Researcher: The target is TilS, the tRNA lysidine(34) synthetase of Clostridium, possibly just one domain of it: IEALINKDKLDKYSFDYNNCKVHFEVIKDKNNIEFSNNVLIKYFDYDNIKEGLVIRKRKNGDKITPLGMKGNKKLKDIFIDLKVPVELRDQIPILCFDDEIAWIVGYKVSDKFKITNETEKIIKITFTRKE

The starting binder is a nanobody, numbered sequentially along its chain: QVQLVESGGGLVQAGDSLRLACAASGINIGYFVMGWFRQAPGKEREYIARIEADGITKYYADSVKGRYTISRDNAKNTAYLQMNSLKPEDTANYYCAAGPPILATSSSSSYYYWGQGTQVTVSS

Structure prediction before any mutation:
Amino acid sequence: IEALINKDKLDKYSFDYNNCKVHFEVIKDKNNIEFSNNVLIKYFDYDNIKEGLVIRKRKNGDKITPLGMKGNKKLKDIFIDLKVPVELRDQIPILCFDDEIAWIVGYKVSDKFKITNETEKIIKITFTRKE
Amino acid sequence: QVQLVESGGGLVQAGDSLRLACAASGINIGYFVMGWFRQAPGKEREYIARIEADGITKYYADSVKGRYTISRDNAKNTAYLQMNSLKPEDTANYYCAAGPPILATSSSSSYYYWGQGTQVTVSS
């Protein structure tokens, strides 16, 4: 199941993806934000998004540039390294900005959308299981 | 090879407390939900509790809510279950399990790594 959300509609928006509720908040004051270490909550550079957001399951050939790295890694190799069983991999939400993977939900975030000194607006994304 | 090893079980009297530990090797539990289940003789495996990888988000079955506390120490790669006010009906083999962040639920089928169990026996 795939959901497309335009960039302009993201602030304070919520929707359902499978058995999860996904909530978005755009934050303008990055200097006062206290980042959570909660695996269900991640923060990205809102200014670097051009079109919008898609949440989907993994696809063949998917790759991500993990935070702090320069090179791409295949999702398959990430799941092998983290000992994610094959049976669960299709159920893991893959969050994309502009056809680029930004977040393997629960696992890894992309370096391409990280917050920098040039970032003015931040998008906070929260996953909550509905059960 | 992934291994989850439970410890801390034993024979206690009603009203007593026990603390179970689940030591993991072969995985980094910082990337997993940790859960506890129990199984009494002749019964199906029963969900008890789970804790998300953040160490903060916790869920409990109604049967143990208020009496049990789940916790984790990612630096020691270990999860814990503190069991207070134990009752004879808490007698069971207790199993530790590891599952995916977000997707692990109260269903045992959402967990792929399991320990061998530790017996808890509560006498009246």
């Amino acid at each position: 199941i795939e959901a497309l959300i335009n960039k302009d509609k993201l602030d304070k928006y919520s929707f359902d993806y499978n058995n999860c509720k996904v909530h978005f908040e755009v934050i303008k004051d990055k200097n006062n934000i206290e980042f959570s270490n909660n695996v269900l909550i991640k923060y990205f550079d809102y200014d670097n998004i051009k079109e919008g957001l898609v949440i989907r399951k993994r696809k063949n050939g998917d790759k991500i540039t993990p935070l702090g790295m320069k090179g791409n890694k295949k999702l398959k190799d990430i799941f092998i390294d983290l000992k994610v069983p094959v049976e669960l991999r299709d159920q893991i939400p893959i969050l994309c900005f502009d056809d680029e993977i930004a977040w393997i939900v629960g696992y890894k975030v992309s370096d391409k959308f990280k917050i920098t000194n040039e970032t003015e607006k931040i998008i906070k994304i929260t996953f909550t299981r509905k059960e | 090879q992934v291994q989850l090893v439970e410890s801390g079980g034993g024979l206690v009297q009603a009203g007593d407390s026990l603390r179970l530990a689940c030591a993991a090797s072969g995985i980094n539990i910082g990337y997993f939900v940790m859960g506890w289940f129990r199984q009494a003789p002749g019964k199906e495996r029963e969900y008890i509790a789970r804790i998300e990888a953040d160490g903060i988000t916790k869920y409990y079955a109604d049967s143990v809510k208020g009496r049990y506390t789940i916790s984790r120490d990612n630096a020691k790669n270990t999860a814990y279950l503190q069991m207070n006010s134990l009752k004879p009906e808490d007698t069971a083999n207790y199993y530790c399990a590891a599952g995916p962040p977000i997707l692990a639920t109260s269903s045992s089928s959402s967990y792929y790594y399991w320990g061998q169990g530790t017996q808890v026996t509560v006498s009246s």

How does it sit?

Modeller: All structures and effects on binding here are computed predictions, not laboratory measurements. The binder's CDR3 makes most of the contact, with P100 to L103 lying across a largely nonpolar target surface and Y112 and Y113 beside the target's P85. From CDR1, I27 meets the target's K83, and Y31 its L82 and Y107. In CDR2, D54 hydrogen-bonds to the target's N38.

Researcher: Is the binder mutation Y113E likely to hurt the interaction?

Modeller: Yes, it likely does. The CDR3 tyrosine hydrogen-bonds to the backbone of the target's K83 and rests against P85. With glutamate, the binder cannot be placed reliably, so the missing ring is only a plausible cause.

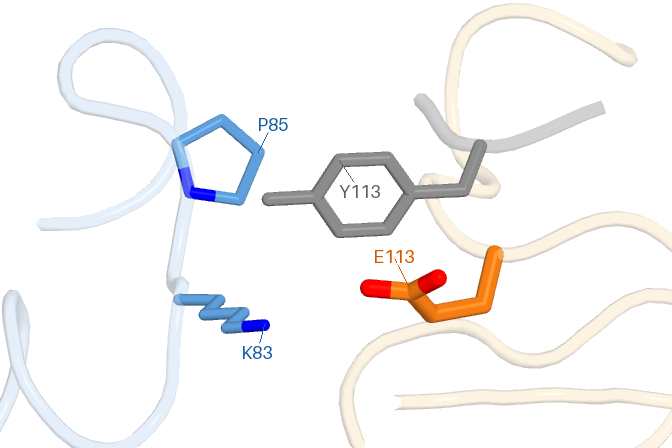
Y113E beside the target's K83 and P85, with the old side chain gray, the new one orange and target residues blue. Here and below, any dashes link polar atoms that lie close in one sampled model; the text follows the consensus of the predictions, so the two can differ.

Researcher: Would I102E be preferred over the best design so far?

Modeller: No, the starting design is predicted to bind far better. I102 nestles among the target's L40, V105, F127 and R129, with a backbone hydrogen bond to R129. The variant has no dependable pose, but burying a charge in that greasy pocket is probably costly.

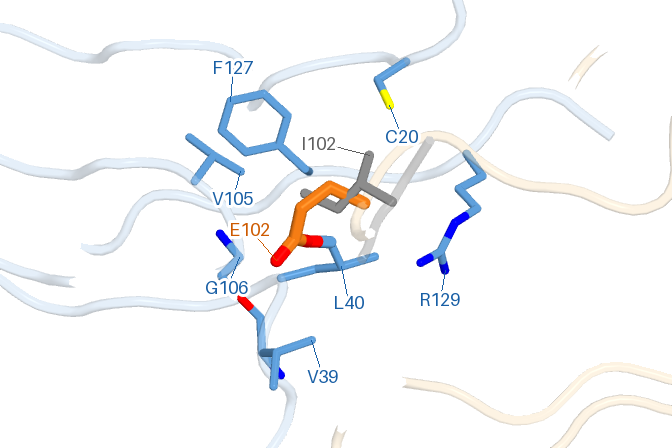
I102E with the target's L40, V105, F127 and R129.

Researcher: Where does L103A stand against the best design so far?

Modeller: Behind it in predicted binding. The leucine leans on Q91 in a target helix. Alanine leaves the pose uncertain; presumably a methyl group covers too little of that surface.

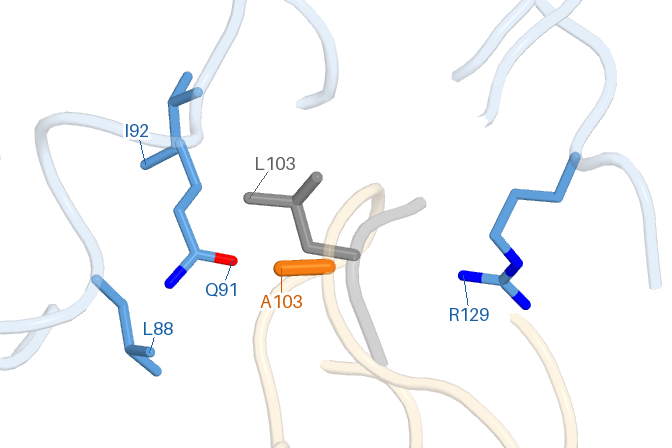
L103A near the target's L88, Q91 and I92.

Researcher: Is A104Y expected to enhance or reduce affinity?

Modeller: It is expected to reduce it. This CDR3 alanine only grazes the target's R129. With tyrosine there is no trustworthy placement, so the contacts offer no explanation.

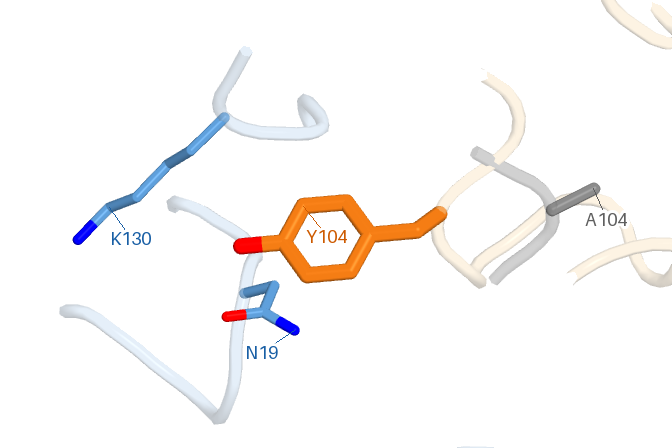
A104Y near the target's N19 and K130.

Researcher: Is the binder worse after P101F?

Modeller: Yes, it is predicted to bind worse. The proline lies against the target's G106 and Y107, while the variant's pose is unresolved. Proline's compact, rigid ring may help shape CDR3 for this surface.

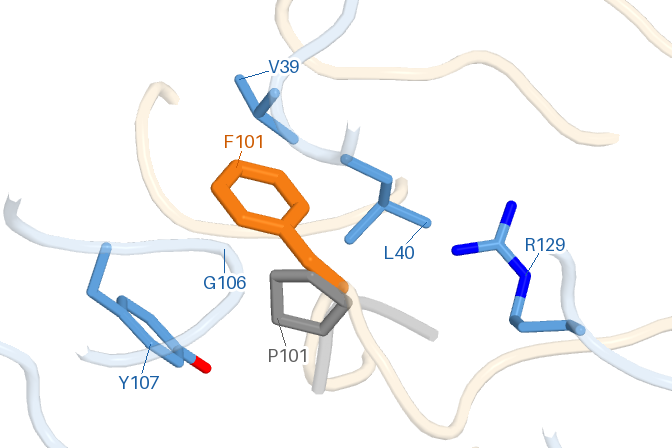
P101F with the target's V39, G106 and Y107.

Researcher: Is I102L likely to hurt?

Modeller: No, the interaction probably stays the same. Leucine keeps the target's L40, F127 and R129 and adds C20 and P93, but loses V105 and the backbone hydrogen bond. It looks like an even trade within a nonpolar pocket, and isoleucine stays.

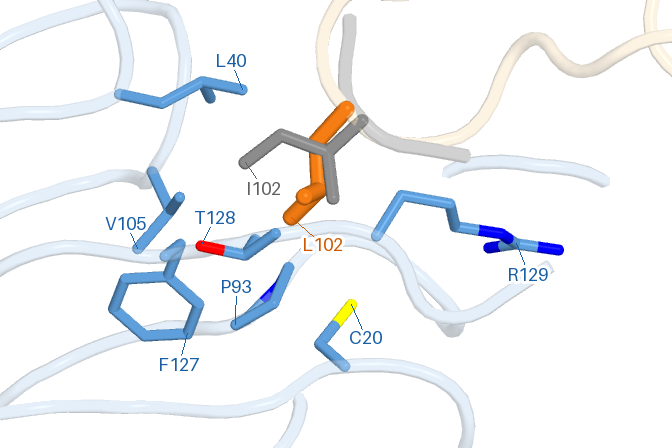
I102L among the target's C20, L40, P93, V105, F127 and R129.

Researcher: Would L103F be preferred for engaging the target?

Modeller: Yes, it is predicted to bind far better and becomes the best design so far. Leucine meets only the target's Q91, whereas phenylalanine also reaches L88 and I92. Given the alanine result, this patch seems to reward a large hydrophobic side chain. Elsewhere, the binder's Y31 gains a hydrogen bond to K108, D54 meets N37 and P101 meets V39, although I102 loses its bond to R129 and Y112 leaves L88.

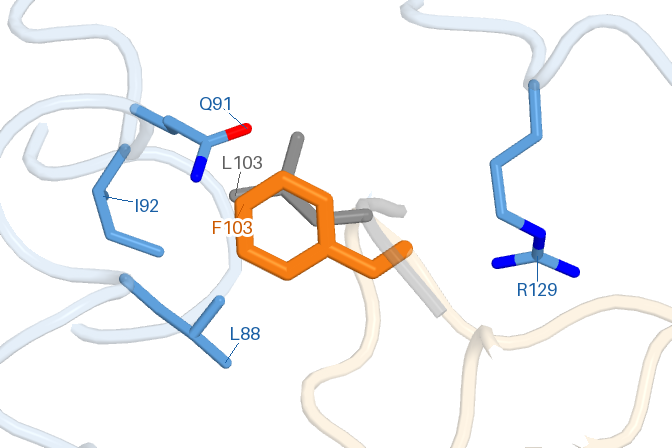
L103F with the target's L88, Q91 and I92.

Researcher: With F103 in place, where does Y113I stand?

Modeller: Far behind the best design so far, by prediction. Isoleucine keeps neither the hydrogen bond to the target's K83 nor the contact with P85. The binder's Y112 gains V84 and L88 but loses a hydrogen bond to E87, and P100 and F103 both leave L88. Hydrophobicity alone apparently cannot replace tyrosine's reach and hydroxyl.

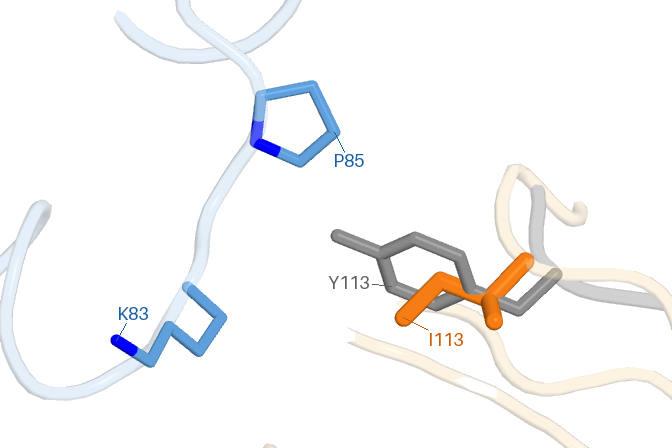
Y113I beside the target's K83 and P85.

Researcher: Is P100F expected to raise or lower affinity?

Modeller: It is expected to raise it, so F100 joins F103 in the best design so far. Proline touches just the target's L88, while the aromatic ring spreads over K83, V84, P85 and L88, and the binder's Y112 regains L88. That broader coverage seems to outweigh Y31 losing its bond to K108 and I102 slipping off L40 and V105.

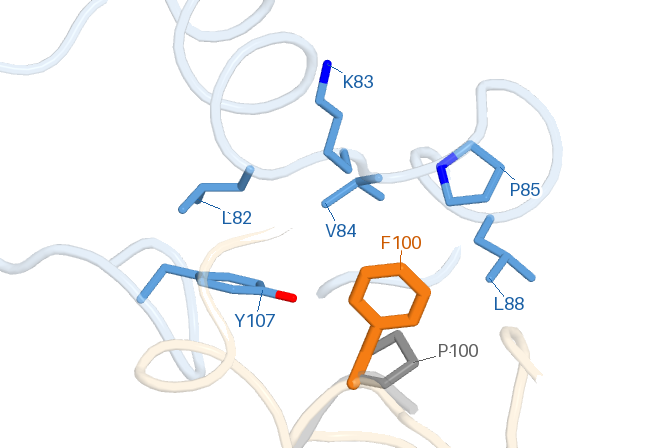
P100F with the target's K83, V84, P85 and L88.

Researcher: Is this binder worse after I102V?

Modeller: No, it is predicted to bind about the same. Isoleucine now contacts the target's C20, P93 and F127. Valine touches P93 and V105 and makes a backbone hydrogen bond to N19, while the binder's S106 loses its backbone bond to E131. The pocket appears to accept various branched hydrocarbons, and I102 is retained.

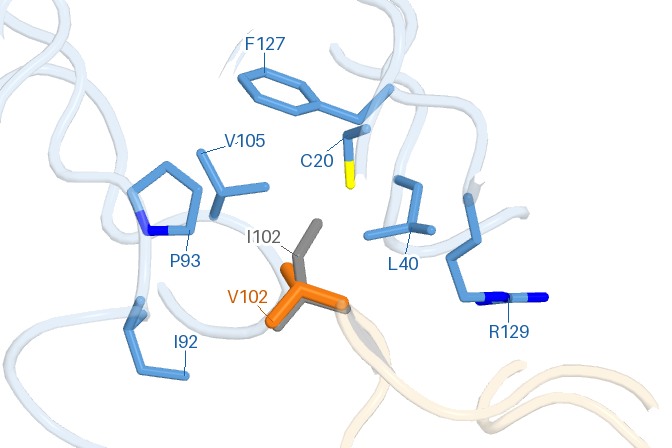
I102V among the target's C20, P93, V105 and F127.

Researcher: Is S106N likely to hurt the interaction?

Modeller: No, it probably changes little. This CDR3 serine hydrogen-bonds to the target's E131 through both backbone and side chain, and asparagine merely brushes it. Those bonds may be worth little at the target's chain end, where water can compete. Serine stays.

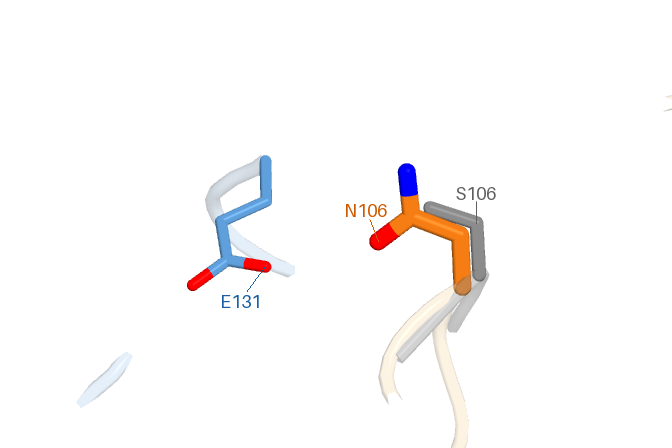
S106N beside the target's E131.

Researcher: Would Y113E be preferred now that F100 and F103 are present?

Modeller: No, the best design so far is predicted to bind better. Tyrosine bonds to the backbone of the target's K83, but glutamate finds no lasting contact. The binder's Y112 also loses L88 and its bond to E87, though F100 gains Y107. As with isoleucine, removing this tyrosine seems to unsettle its neighbour.

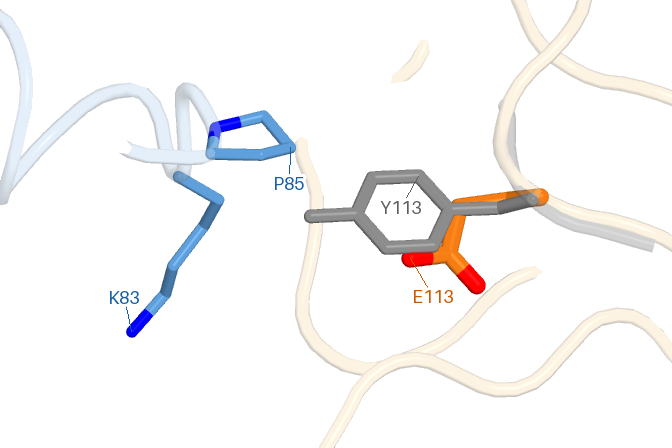
Y113E near the target's K83 and P85.

Researcher: Where does R50H stand?

Modeller: Behind the best design so far in predicted binding. This CDR2 arginine forms a salt bridge with the target's E131 while sitting close to the like-charged R129. Histidine, shorter and mostly neutral, only skims R129. The lost bridge probably outweighs any relief from repulsion.

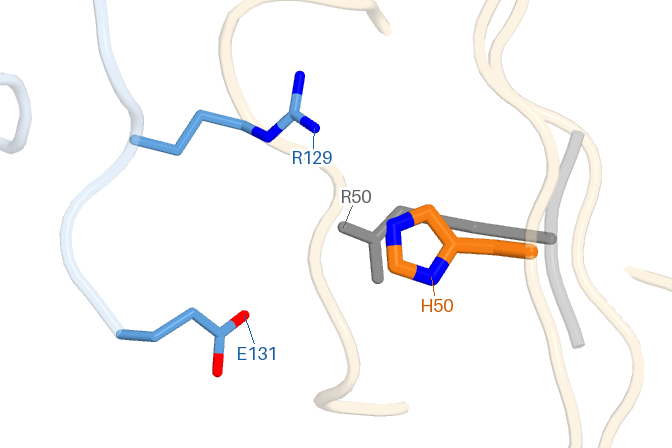
R50H with the target's R129 and E131.

Researcher: Is G99N expected to enhance or reduce affinity?

Modeller: It is expected to enhance it, and N99 is carried forward. This CDR3 glycine has no stable target contact, and asparagine only lightly meets P85 and L88, so the benefit may be indirect. The binder's F100 shifts from K83, P85 and L88 to I92 and G106, and framework residue V2 reaches K83. Replacing a flexible glycine may reseat the loop.

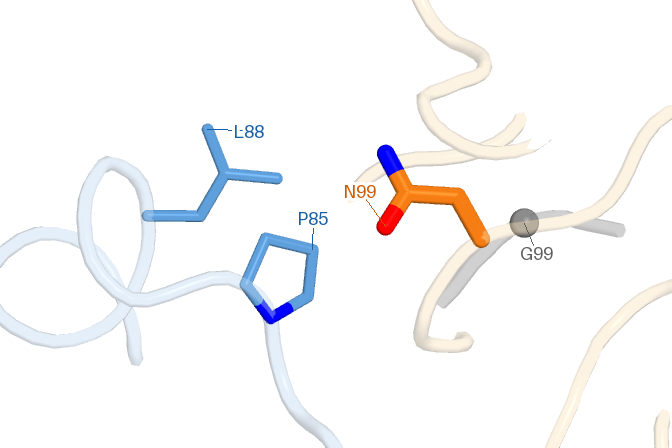
G99N near the target's P85 and L88.

Researcher: Is the binder worse after Y31M?

Modeller: Yes, it is predicted to bind far worse. The CDR1 tyrosine lies against the target's L82 and Y107, whereas methionine hardly reaches L82. The binder's V2 also loses K83, and F100 loses I92 and G106. The flat ring may brace the surrounding interface.

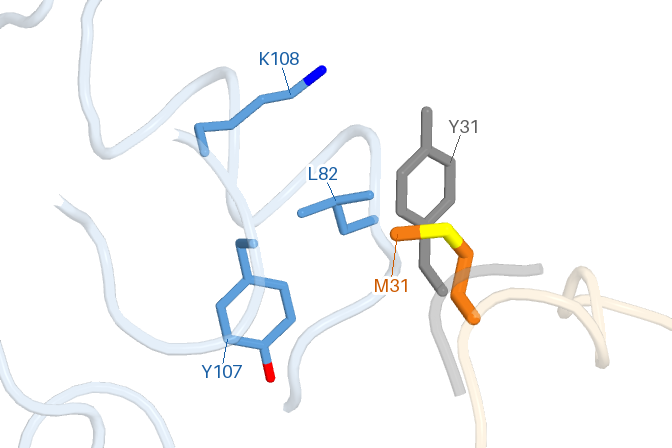
Y31M with the target's L82, Y107 and K108.

Researcher: Is Y31I likely to hurt?

Modeller: Yes, it likely hurts a great deal. Isoleucine also gives up the target's Y107 and scarcely meets L82. The binder's V2 and I27 come off K83, and F100 loses I92 while gaining P85. Neither a flexible nor a branched nonpolar side chain seems able to stand in for tyrosine.

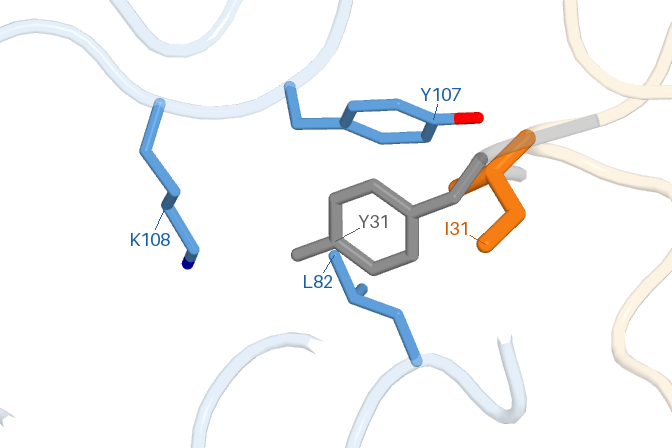
Y31I with the target's L82, Y107 and K108.

Researcher: Which design is best overall?

Modeller: G99N+P100F+L103F, which has a confidently modelled interface and is predicted to bind far better than the start: QVQLVESGGGLVQAGDSLRLACAASGINIGYFVMGWFRQAPGKEREYIARIEADGITKYYADSVKGRYTISRDNAKNTAYLQMNSLKPEDTANYYCAANFPIFATSSSSSYYYWGQGTQVTVSS

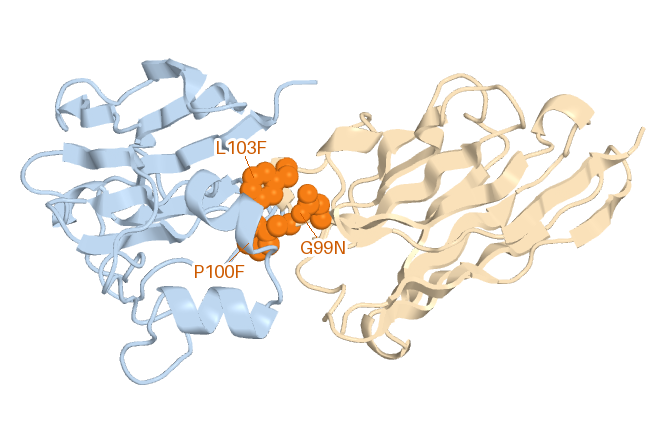
The whole final complex, with the target pale blue, the binder pale orange and side chains that differ from the start as orange spheres.

Researcher: What does this target want from a binder?

Modeller: The predictions favor a hydrophobic CDR3 core. The binder's F103 covers the target's L88, Q91 and I92, and F100 covers V84, I92, G106 and Y107. Between them, proline is favored at 101, and isoleucine, leucine or valine at 102 for the pocket around P93. Asparagine is preferred to glycine at 99.

Around that core, they favor the binder's Y31 against L82 and Y107, Y113 bonding to the K83 backbone, and R50 pairing with E131, while 106 accepts serine or asparagine. They disfavor a negative charge at 102, shrinking 103, large rings at 101 or 104, histidine at 50, and nonaromatic replacements for Y31 or Y113.